The target is a HIRAN domain-containing protein from Gammaproteobacteria: MLLQESPLAGYQYHRAPGIWQFLQIGETLRLRREPANRYDRNAISVWFKNEHLGYVPRSENRTLAQMMDRGELLEGRIVRLLEDDNPWRRIRFSVFLST

The starting binder is a nanobody, numbered sequentially along its chain: EVQLLESGGGLVQAGDSLRLSCAASGRTVSDLDMGWFRQAPGKEREFVAAIFWVGDGTYYADSVKGRFTISRDNAKNTVYLQMNSLKPEDTAIYYCAAVENMAFTDGPGEEYYDYWGQGTQVTVSS

Predicted complex (target, then binder):
């Protein structure tokens, strides 16, 4: 079940620039809850295989964090890739309930 | 704990250039994500330009892209906005803003910046 579609937060701070050539639309993304994150207690990191790409934006992560905290299984998928000067436009991904 | 002081505003004619300065204290500008915003009379404050502490990454609003350049001088703990080919529509109070980390945001919205300067007036006459 599709839950939301979001821009990737933090693109420029993590591994996505270094692995851009390996990213493709439709690739599965893993979501990891980070309840101890000092900047955002609702933080959800976004991963392609073992590469940390960034985060679900903190402005849209509260409901997803609550779902994950009660044991719901969520996954992501790349839905848009753009070579854009705006780092927030470079990657968009969807979040699904996989259970 | 971070204080920002803008300077360099003034009255200029259309087509002129002007450089704004934002002197920071309390923290080094190399540790902050910084930006410029502007507010014209009767309008909402709008994003102008950002410079990220990671590398020399910059981002510009479409209305100023190609005319304005944001830059950083770490030795002077100062961020600049070079404004070329100024238009009357650029008339506004220009604000410098800073935040420790934009890695969790969906954009450079003003709500994400924690520290603000007092603003400097730029007036462009026709």
């Amino acid at each position: 079940m599709l839950l939301q579609e979001s821009p990737l937060a933090g693109y420029q701070y993590h591994r996505a620039p270094g692995i851009w050539q390996f990213l493709q639309i439709g690739e599965t993304l893993r979501l990891r809850r980070e309840p101890a994150n000092r900047y955002d207690r609702n933080a959800i990191s976004v991963w392609f295989k073992n590469e940390h790409l960034g985060y679900v934006p903190r402005s849209e992560n509260r409901t997803l964090a609550q779902m994950m905290d009660r044991g719901e299984l969520l996954e992501g998928r790349i839905v848009r890739l753009l070579e854009d000067d705006n780092p927030w436009r470079r990657i968009r991904f969807s979040v699904f309930l996989s259970t | 704990e971070v204080q920002l002081l803008e300077s360099g505003g003034g009255l200029v004619q259309a087509g002129d250039s002007l450089r704004l300065s934002c002197a920071a204290s309390g923290r080094t500008v190399s540790d902050l994500d910084m930006g410029w915003f502007r507010q014209a009379p009767g309008k909402e404050r709008e994003f102008v330009a950002a410079i990220f502490w990671v590398g020399d990454g910059t981002y510009y609003a479409d209305s100023v892209k190609g005319r304005f350049t944001i830059s950083r001088d770490n030795a002077k703990n100062t961020v600049y906005l070079q404004m070329n080919s100024l238009k009357p529509e650029d008339t506004a109070i220009y604000y410098c803003a800073a935040v420790e980390n934009m890695a969790f945001t969906d954009g450079p919205g003003e709500e994400y910046y924690d520290y603000w300067g007092q603003g400097t007036q730029v007036t462009v006459s026709s």

Every structure and outcome here is a computational prediction, with no binding measured.

What happens when the binder takes Ala103Leu and Thr105Leu in CDR3? Ala103 rests against the target's Tyr13 and pairs backbones with its Gly10, while Thr105 makes a backbone hydrogen bond to its Trp88. The pair is predicted to be harmful, so the starting sequence remains the working design. No reliable binding arrangement emerges. Either leucine might crowd these close backbone contacts.

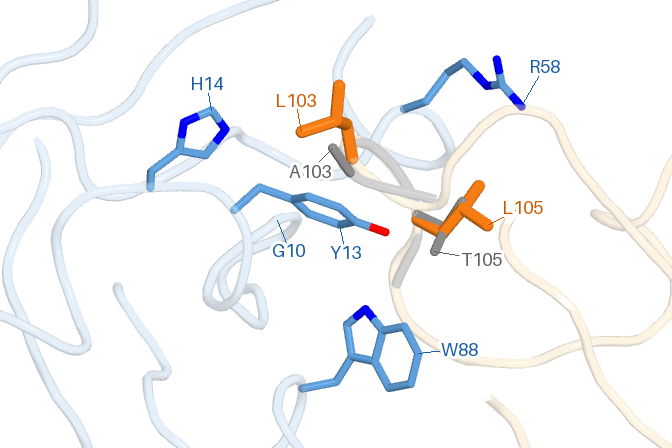
Ala103Leu and Thr105Leu near the target's Gly10, Tyr13 and Trp88, with old side chains gray, new ones orange and target residues blue. Here and below, any dashes link polar atoms that lie close in one sampled model; the text counts only contacts that most of the models share.

How does Phe104Tyr fare in CDR3? The phenylalanine lies against the target's Asn37, Tyr39, Tyr55 and Arg58, and shares a backbone hydrogen bond with Arg58. The substitution is predicted to stabilize the complex and joins the working design. Tyrosine keeps all these contacts and adds a hydrogen bond to Asn37. Its hydroxyl probably suits the polar edge of this aromatic site.

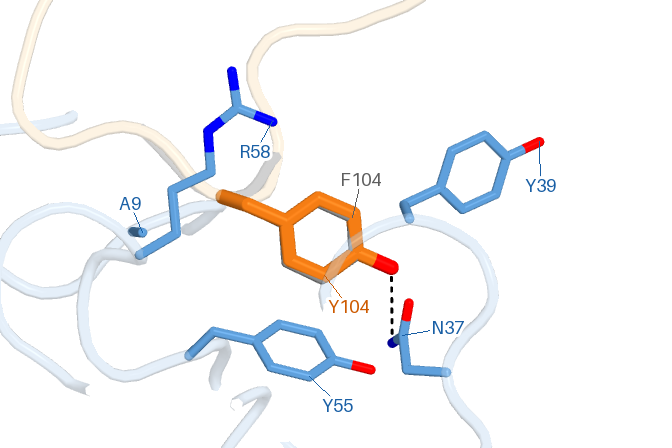
Phe104Tyr among the target's Asn37, Tyr39, Tyr55 and Arg58.

What about Tyr59Phe in CDR2 with Tyr112Arg in CDR3? Tyr59 leans on the target's Asn86 and hydrogen-bonds to it, whereas Tyr112 only grazes the target's Ser59. Together they are predicted to be harmful and are dropped. The binder has no dependable placement, and this round cannot separate the lost hydroxyl from the added charge.

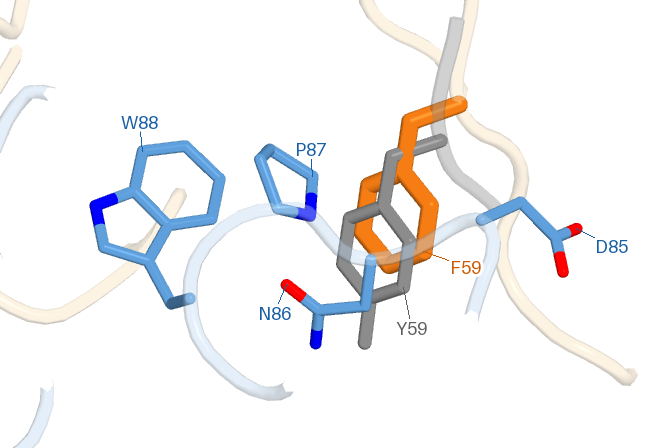
Tyr59Phe beside the target's Asp85, Asn86, Pro87 and Trp88.

What follows from Met102Pro and Tyr112Glu, both in CDR3? Met102 touches the target's Trp88 and makes a backbone hydrogen bond to its Tyr13, while Tyr112 skims its Ser59. The pair is predicted to destabilize the complex greatly and is discarded. How the binder would sit is unclear. Proline restricts the backbone and lacks an amide hydrogen, so it may distort the loop, though the glutamate could also contribute.

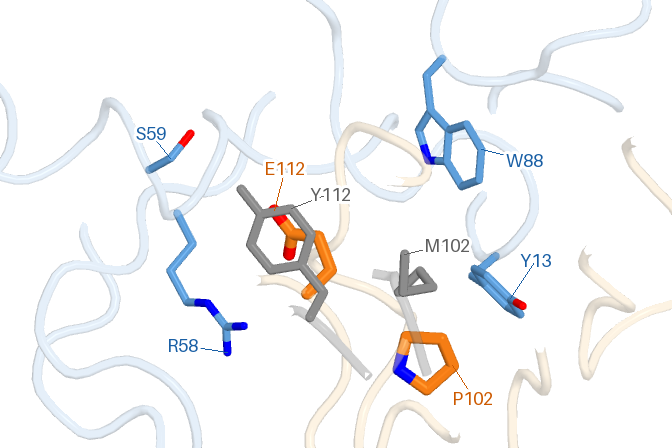
Met102Pro and Tyr112Glu with the target's Tyr13, Ser59 and Trp88.

How does the binder respond to Tyr59Trp and Pro108Tyr? Tyr59 bonds to the target's Asn86, and Pro108, in CDR3, sits against its Trp88. This combination is predicted to be very harmful, and the working design stands. No trustworthy complex results. Two larger rings may overfill the space around Trp88, or CDR3 may need the proline's rigidity.

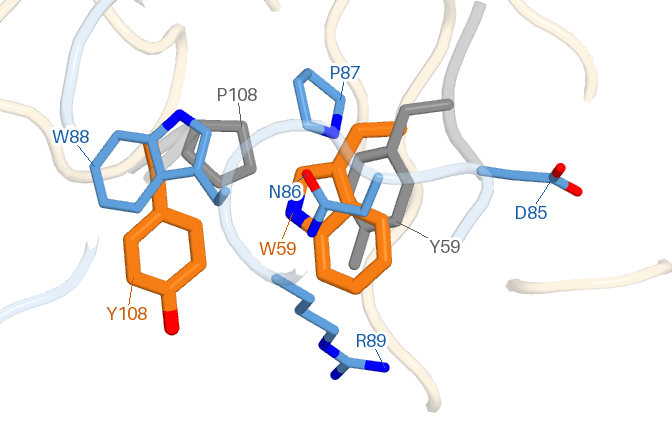
Tyr59Trp and Pro108Tyr near the target's Asn86, Pro87 and Trp88.

What does Phe52Leu do in CDR2? Phe52 presses against Pro87 and Trp88, in a helical part of the target. The substitution is predicted to destabilize the complex and is not kept. Leucine contacts the target's Gln12 and Tyr13 instead, and the binder's Asn101 loses its hold on Tyr13. A broad, flat ring probably covers proline and tryptophan better than a smaller, branched side chain.

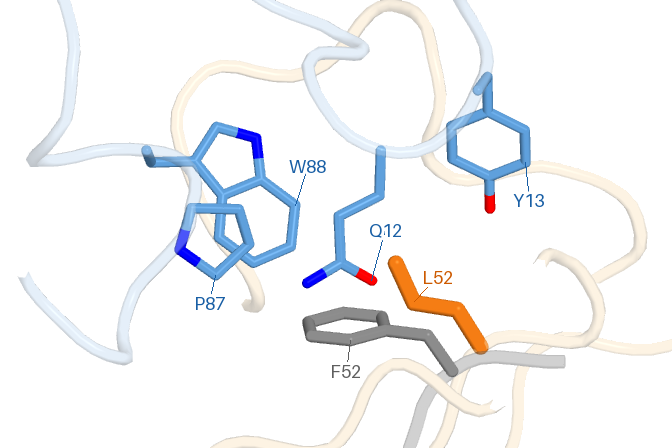
Phe52Leu with the target's Gln12, Tyr13, Pro87 and Trp88.

What if Gly57Ser and Tyr59Phe are combined in CDR2? Gly57 has no consistent contact with the target, and Tyr59 hydrogen-bonds to the target's Asn86. The pair is predicted to be helpful, and both enter the working design. Ser57 brushes the target's Gln12, while Phe59 gives up the hydrogen bond and lies along the target from Asp85 to Trp88. Wider packing may outweigh the lost bond, or serine may steady the loop, but neither substitution is tested alone.

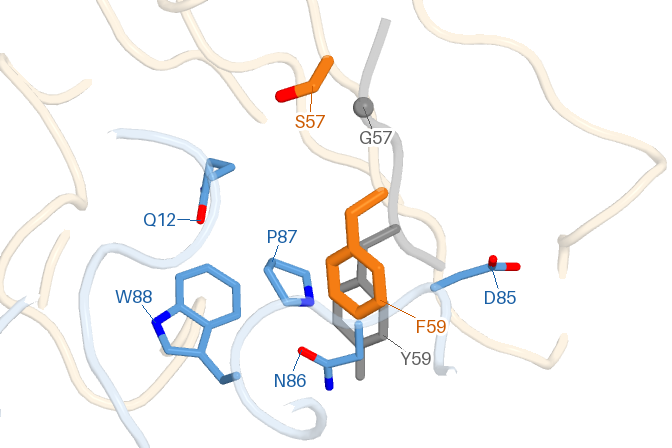
Gly57Ser and Tyr59Phe with the target's Gln12 and Asp85 through Trp88.

Where does Tyr104Val lead? Tyr104 hydrogen-bonds to the target's Asn37 and nestles among its Tyr39, Tyr55 and Arg58. Valine is predicted to destabilize the complex severely, so tyrosine stays. The variant finds no convincing position on the target. Valine is presumably too short to fill the site, and it has no hydroxyl to offer Asn37.

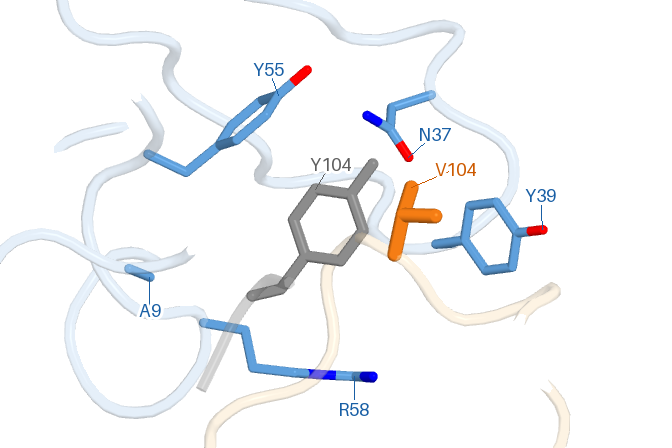
Tyr104Val laid onto the earlier design's pose, among the target's Asn37, Tyr39, Tyr55 and Arg58.

What is the effect of Asp106Ser in CDR3? Asp106 touches the target's Pro57 and hydrogen-bonds to its Ser59, but lies near the like charge of its Glu60. The change is predicted to be harmful and is set aside. Serine keeps the Pro57 contact and loses the Ser59 bond, although the binder's Thr105 gains a hydrogen bond to the target's Trp88. The bond to Ser59 seems worth more than relief from the repulsion.

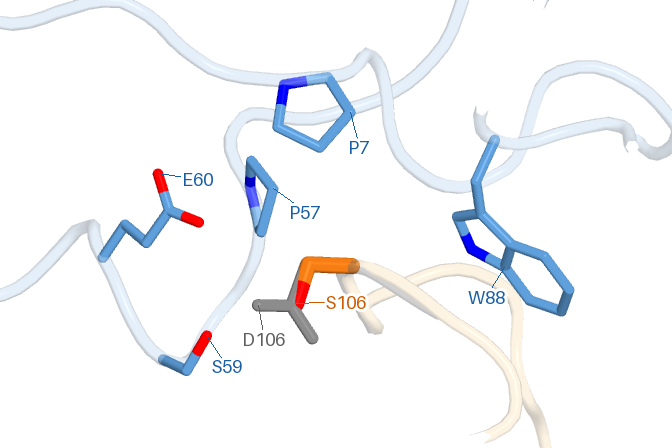
Asp106Ser beside the target's Pro57, Ser59 and Glu60.

How does Gly55Asp turn out in CDR2? Gly55 makes no lasting contact with the target. The substitution is predicted to stabilize the complex and is carried forward. Asp55 itself only skims the target's Gln12, but the binder's Val54 now packs against Gln12, and its Met102 gains a backbone hydrogen bond to the target's Tyr13. The benefit may be indirect, with a less flexible loop seating nearby residues better.

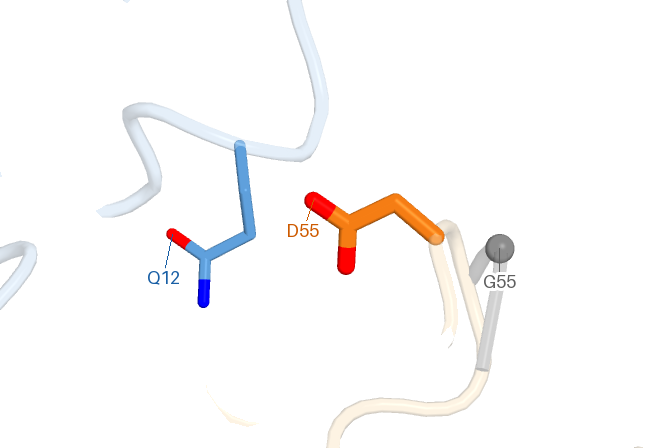
Gly55Asp near the target's Gln12.

What comes of Asp55Pro with Asn101Lys? Asp55 lightly touches the target's Gln12, and Asn101, in CDR3, rests on its Tyr13. Predicted to be highly harmful, the pair is rejected. The binder cannot be placed with any certainty. Proline could bend CDR2 or lysine could disturb the Tyr13 surface, and this round does not distinguish them.

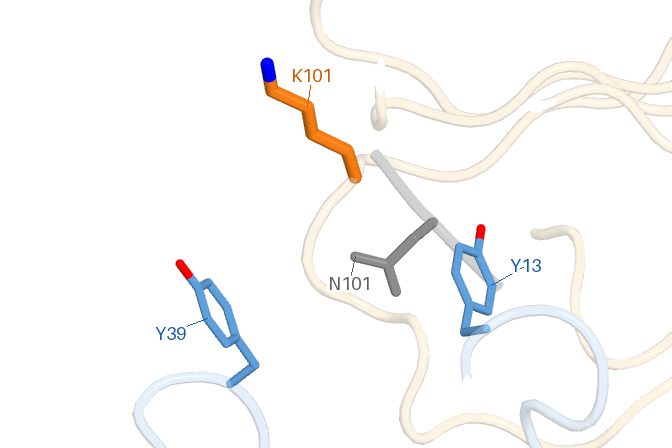
Asn101Lys near the target's Tyr13 and Tyr39.

What does Thr105Val change? Thr105 makes a backbone hydrogen bond to the target's Trp88. The substitution is predicted to be harmless but brings no clear gain, so the working design keeps threonine. Valine preserves the bond, though the binder's Tyr104 stops packing against the target's Arg58. The two side chains have nearly the same shape, which suggests that the hydroxyl is dispensable.

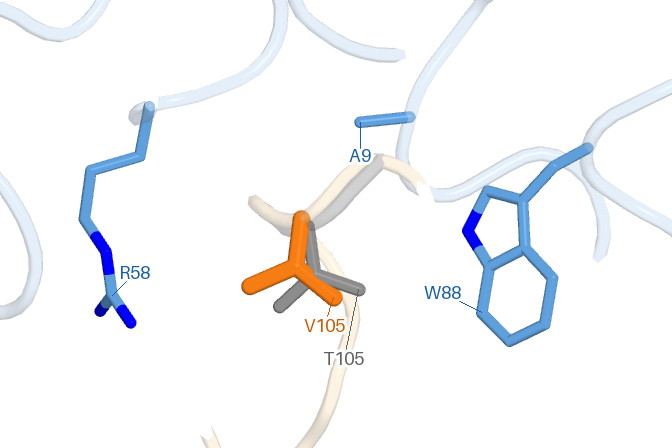
Thr105Val with the target's Ala9, Arg58 and Trp88.

How does Tyr112Asp fare? Tyr112 makes only glancing contact with the target's Ser59. Aspartate is predicted to destabilize the complex and is left out. It has no regular contact with the target, and so small a loss hardly explains the result. Since every charged replacement here appears in a poorer design, the tyrosine may help support CDR3.

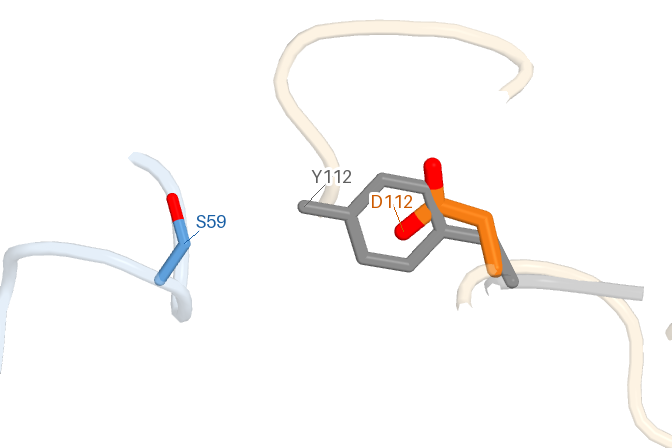
Tyr112Asp near the target's Ser59.

What happens with Val54Trp and Tyr104Trp? Val54, in CDR2, lies against the target's Gln12 and Tyr13, while Tyr104 fills the site by its Asn37, Tyr39, Tyr55 and Arg58. The two are predicted to destabilize the complex strongly, and neither is retained. No credible docked arrangement appears. Tryptophan could be too bulky at either position.

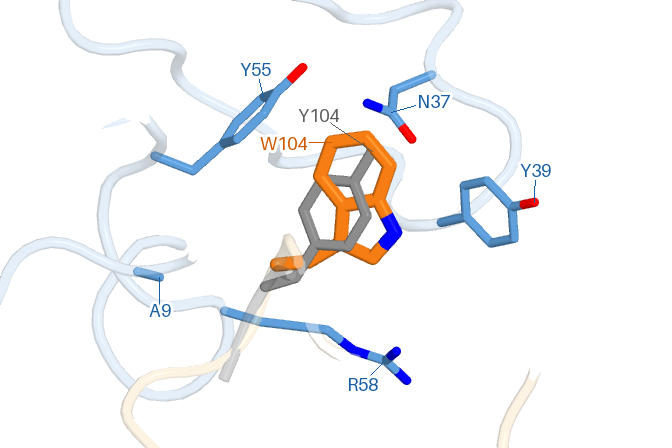
Tyr104Trp among the target's Asn37, Tyr39, Tyr55 and Arg58.

What does Phe52Asp bring? Phe52 covers the target's Pro87 and Trp88. The substitution is predicted to be very harmful, and phenylalanine stays. The binder's position becomes uncertain. Like leucine, aspartate lacks the ring, and it would also put a charge against a nonpolar surface, which may explain the larger loss.

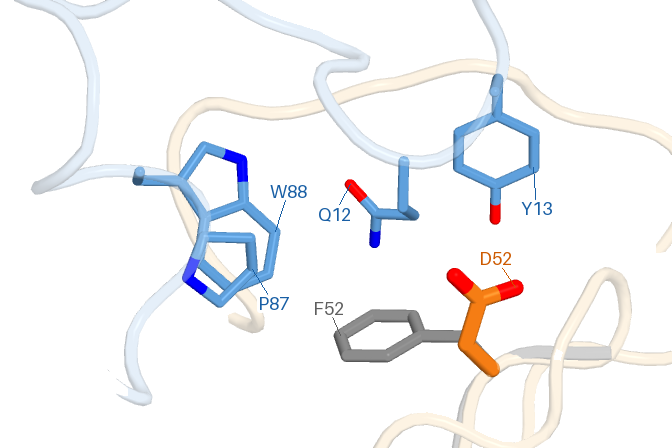
Phe52Asp laid onto the earlier design's pose, near the target's Pro87 and Trp88.

What does Asn101Lys do alone? Asn101 sits against the target's Tyr13. Lysine is predicted to destabilize the complex greatly and is not adopted. It still touches Tyr13, but the binder's Met102 loses its backbone hydrogen bond to that residue. The long, charged side chain may displace the loop. This substitution could account for the earlier loss with Asp55Pro, leaving the proline's effect unknown.

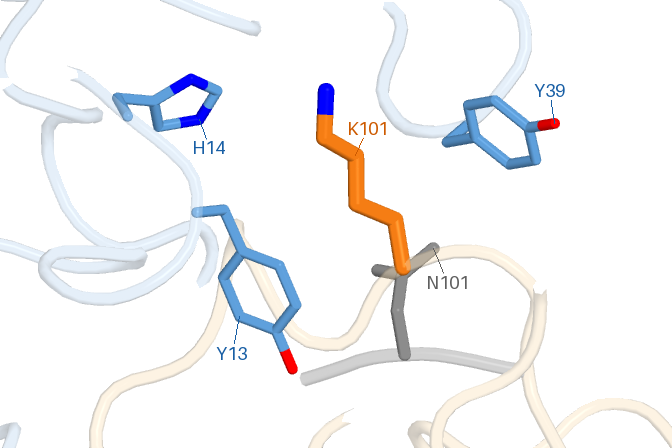
Asn101Lys beside the target's Tyr13, His14 and Tyr39.

What results from Trp53Met with Thr105Val? Trp53, in CDR2, packs against the target's Tyr13, and Thr105 makes a backbone hydrogen bond to its Trp88. This pair is predicted to be helpful and becomes part of the working design. Met53 has no persistent target contact, Val105 keeps the bond, and the binder's Tyr104 again stops packing against the target's Arg58. Because Thr105Val alone is about neutral, the gain probably depends on Trp53Met, though the contacts do not show why.

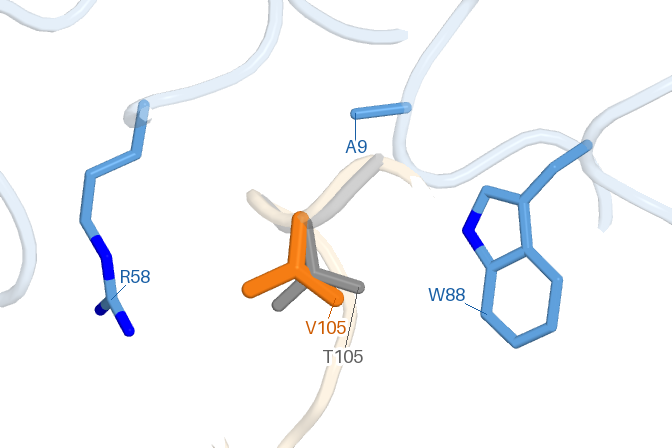
Thr105Val near the target's Ala9, Arg58 and Trp88.

How do Asp33Phe and Tyr104Trp fare together? Asp33, in CDR1, hydrogen-bonds to the target's Tyr13, and Tyr104 bonds to its Asn37 while lying against Tyr39 and Tyr55. The combination is predicted to be severely harmful, leaving the working design unchanged. No reliable complex is modelled. Phenylalanine cannot make aspartate's hydrogen bond, and tryptophan may overfill its site, but their effects cannot be separated.

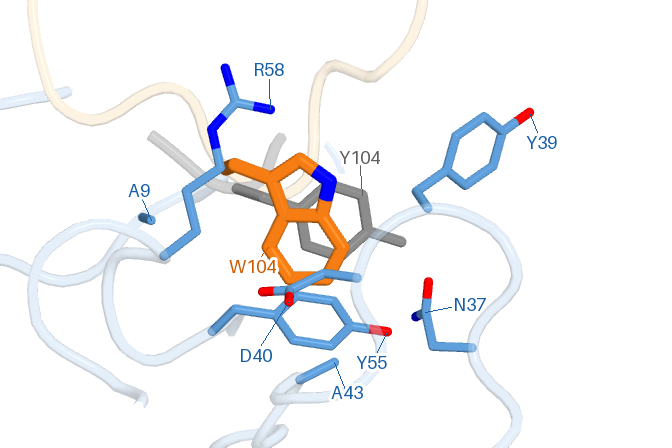
Tyr104Trp surrounded by the target's Asn37, Tyr39, Tyr55 and Arg58.

The best design carries Trp53Met, Gly55Asp, Gly57Ser, Tyr59Phe, Phe104Tyr and Thr105Val. It has a confidently modelled interface and is predicted to bind far better than the starting nanobody: EVQLLESGGGLVQAGDSLRLSCAASGRTVSDLDMGWFRQAPGKEREFVAAIFMVDDSTFYADSVKGRFTISRDNAKNTVYLQMNSLKPEDTAIYYCAAVENMAYVDGPGEEYYDYWGQGTQVTVSS

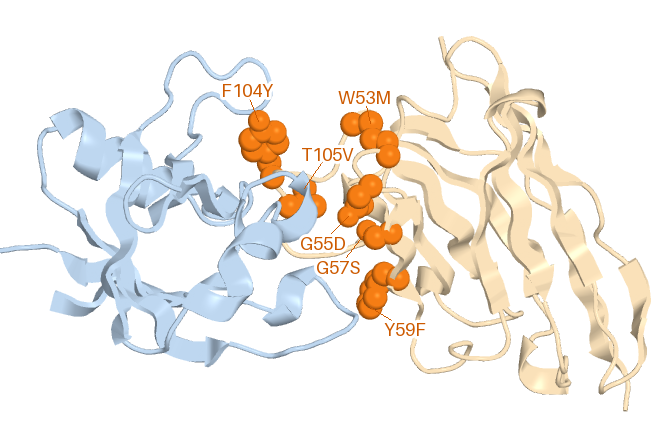
The final complex, with the target pale blue, the binder pale orange and side chains that differ from the start as orange spheres.

The predictions favor a binder with well-fitted aromatic rings at two sites. Tyrosine at binder position 104 packs against the target's Asn37, Tyr39 and Tyr55 and hydrogen-bonds to Asn37. Phenylalanines at 52 and 59 cover the target's Pro87 and Trp88, with the binder's Met102 and Pro108 also meeting Trp88.

Around these, the favored design keeps compact Ala103 and Val105, with CDR3 making backbone hydrogen bonds to the target's Gly10, Arg58 and Trp88. The binder's Asp33 bonds to the target's Tyr13, its Asp106 to Ser59, and its framework Lys65 forms a salt bridge with Asp85. In CDR2, the predictions favor Val54 against the target's Gln12 and Tyr13, aspartate at 55, and probably methionine at 53.

They disfavor losing the ring at binder position 52 or 104, and placing lysine at 101, serine at 106 or aspartate at 112. Extra bulk at 33, 54, 59, 103, 104, 105 or 108 and new prolines at 55 or 102 also look risky, although that evidence comes only from paired substitutions.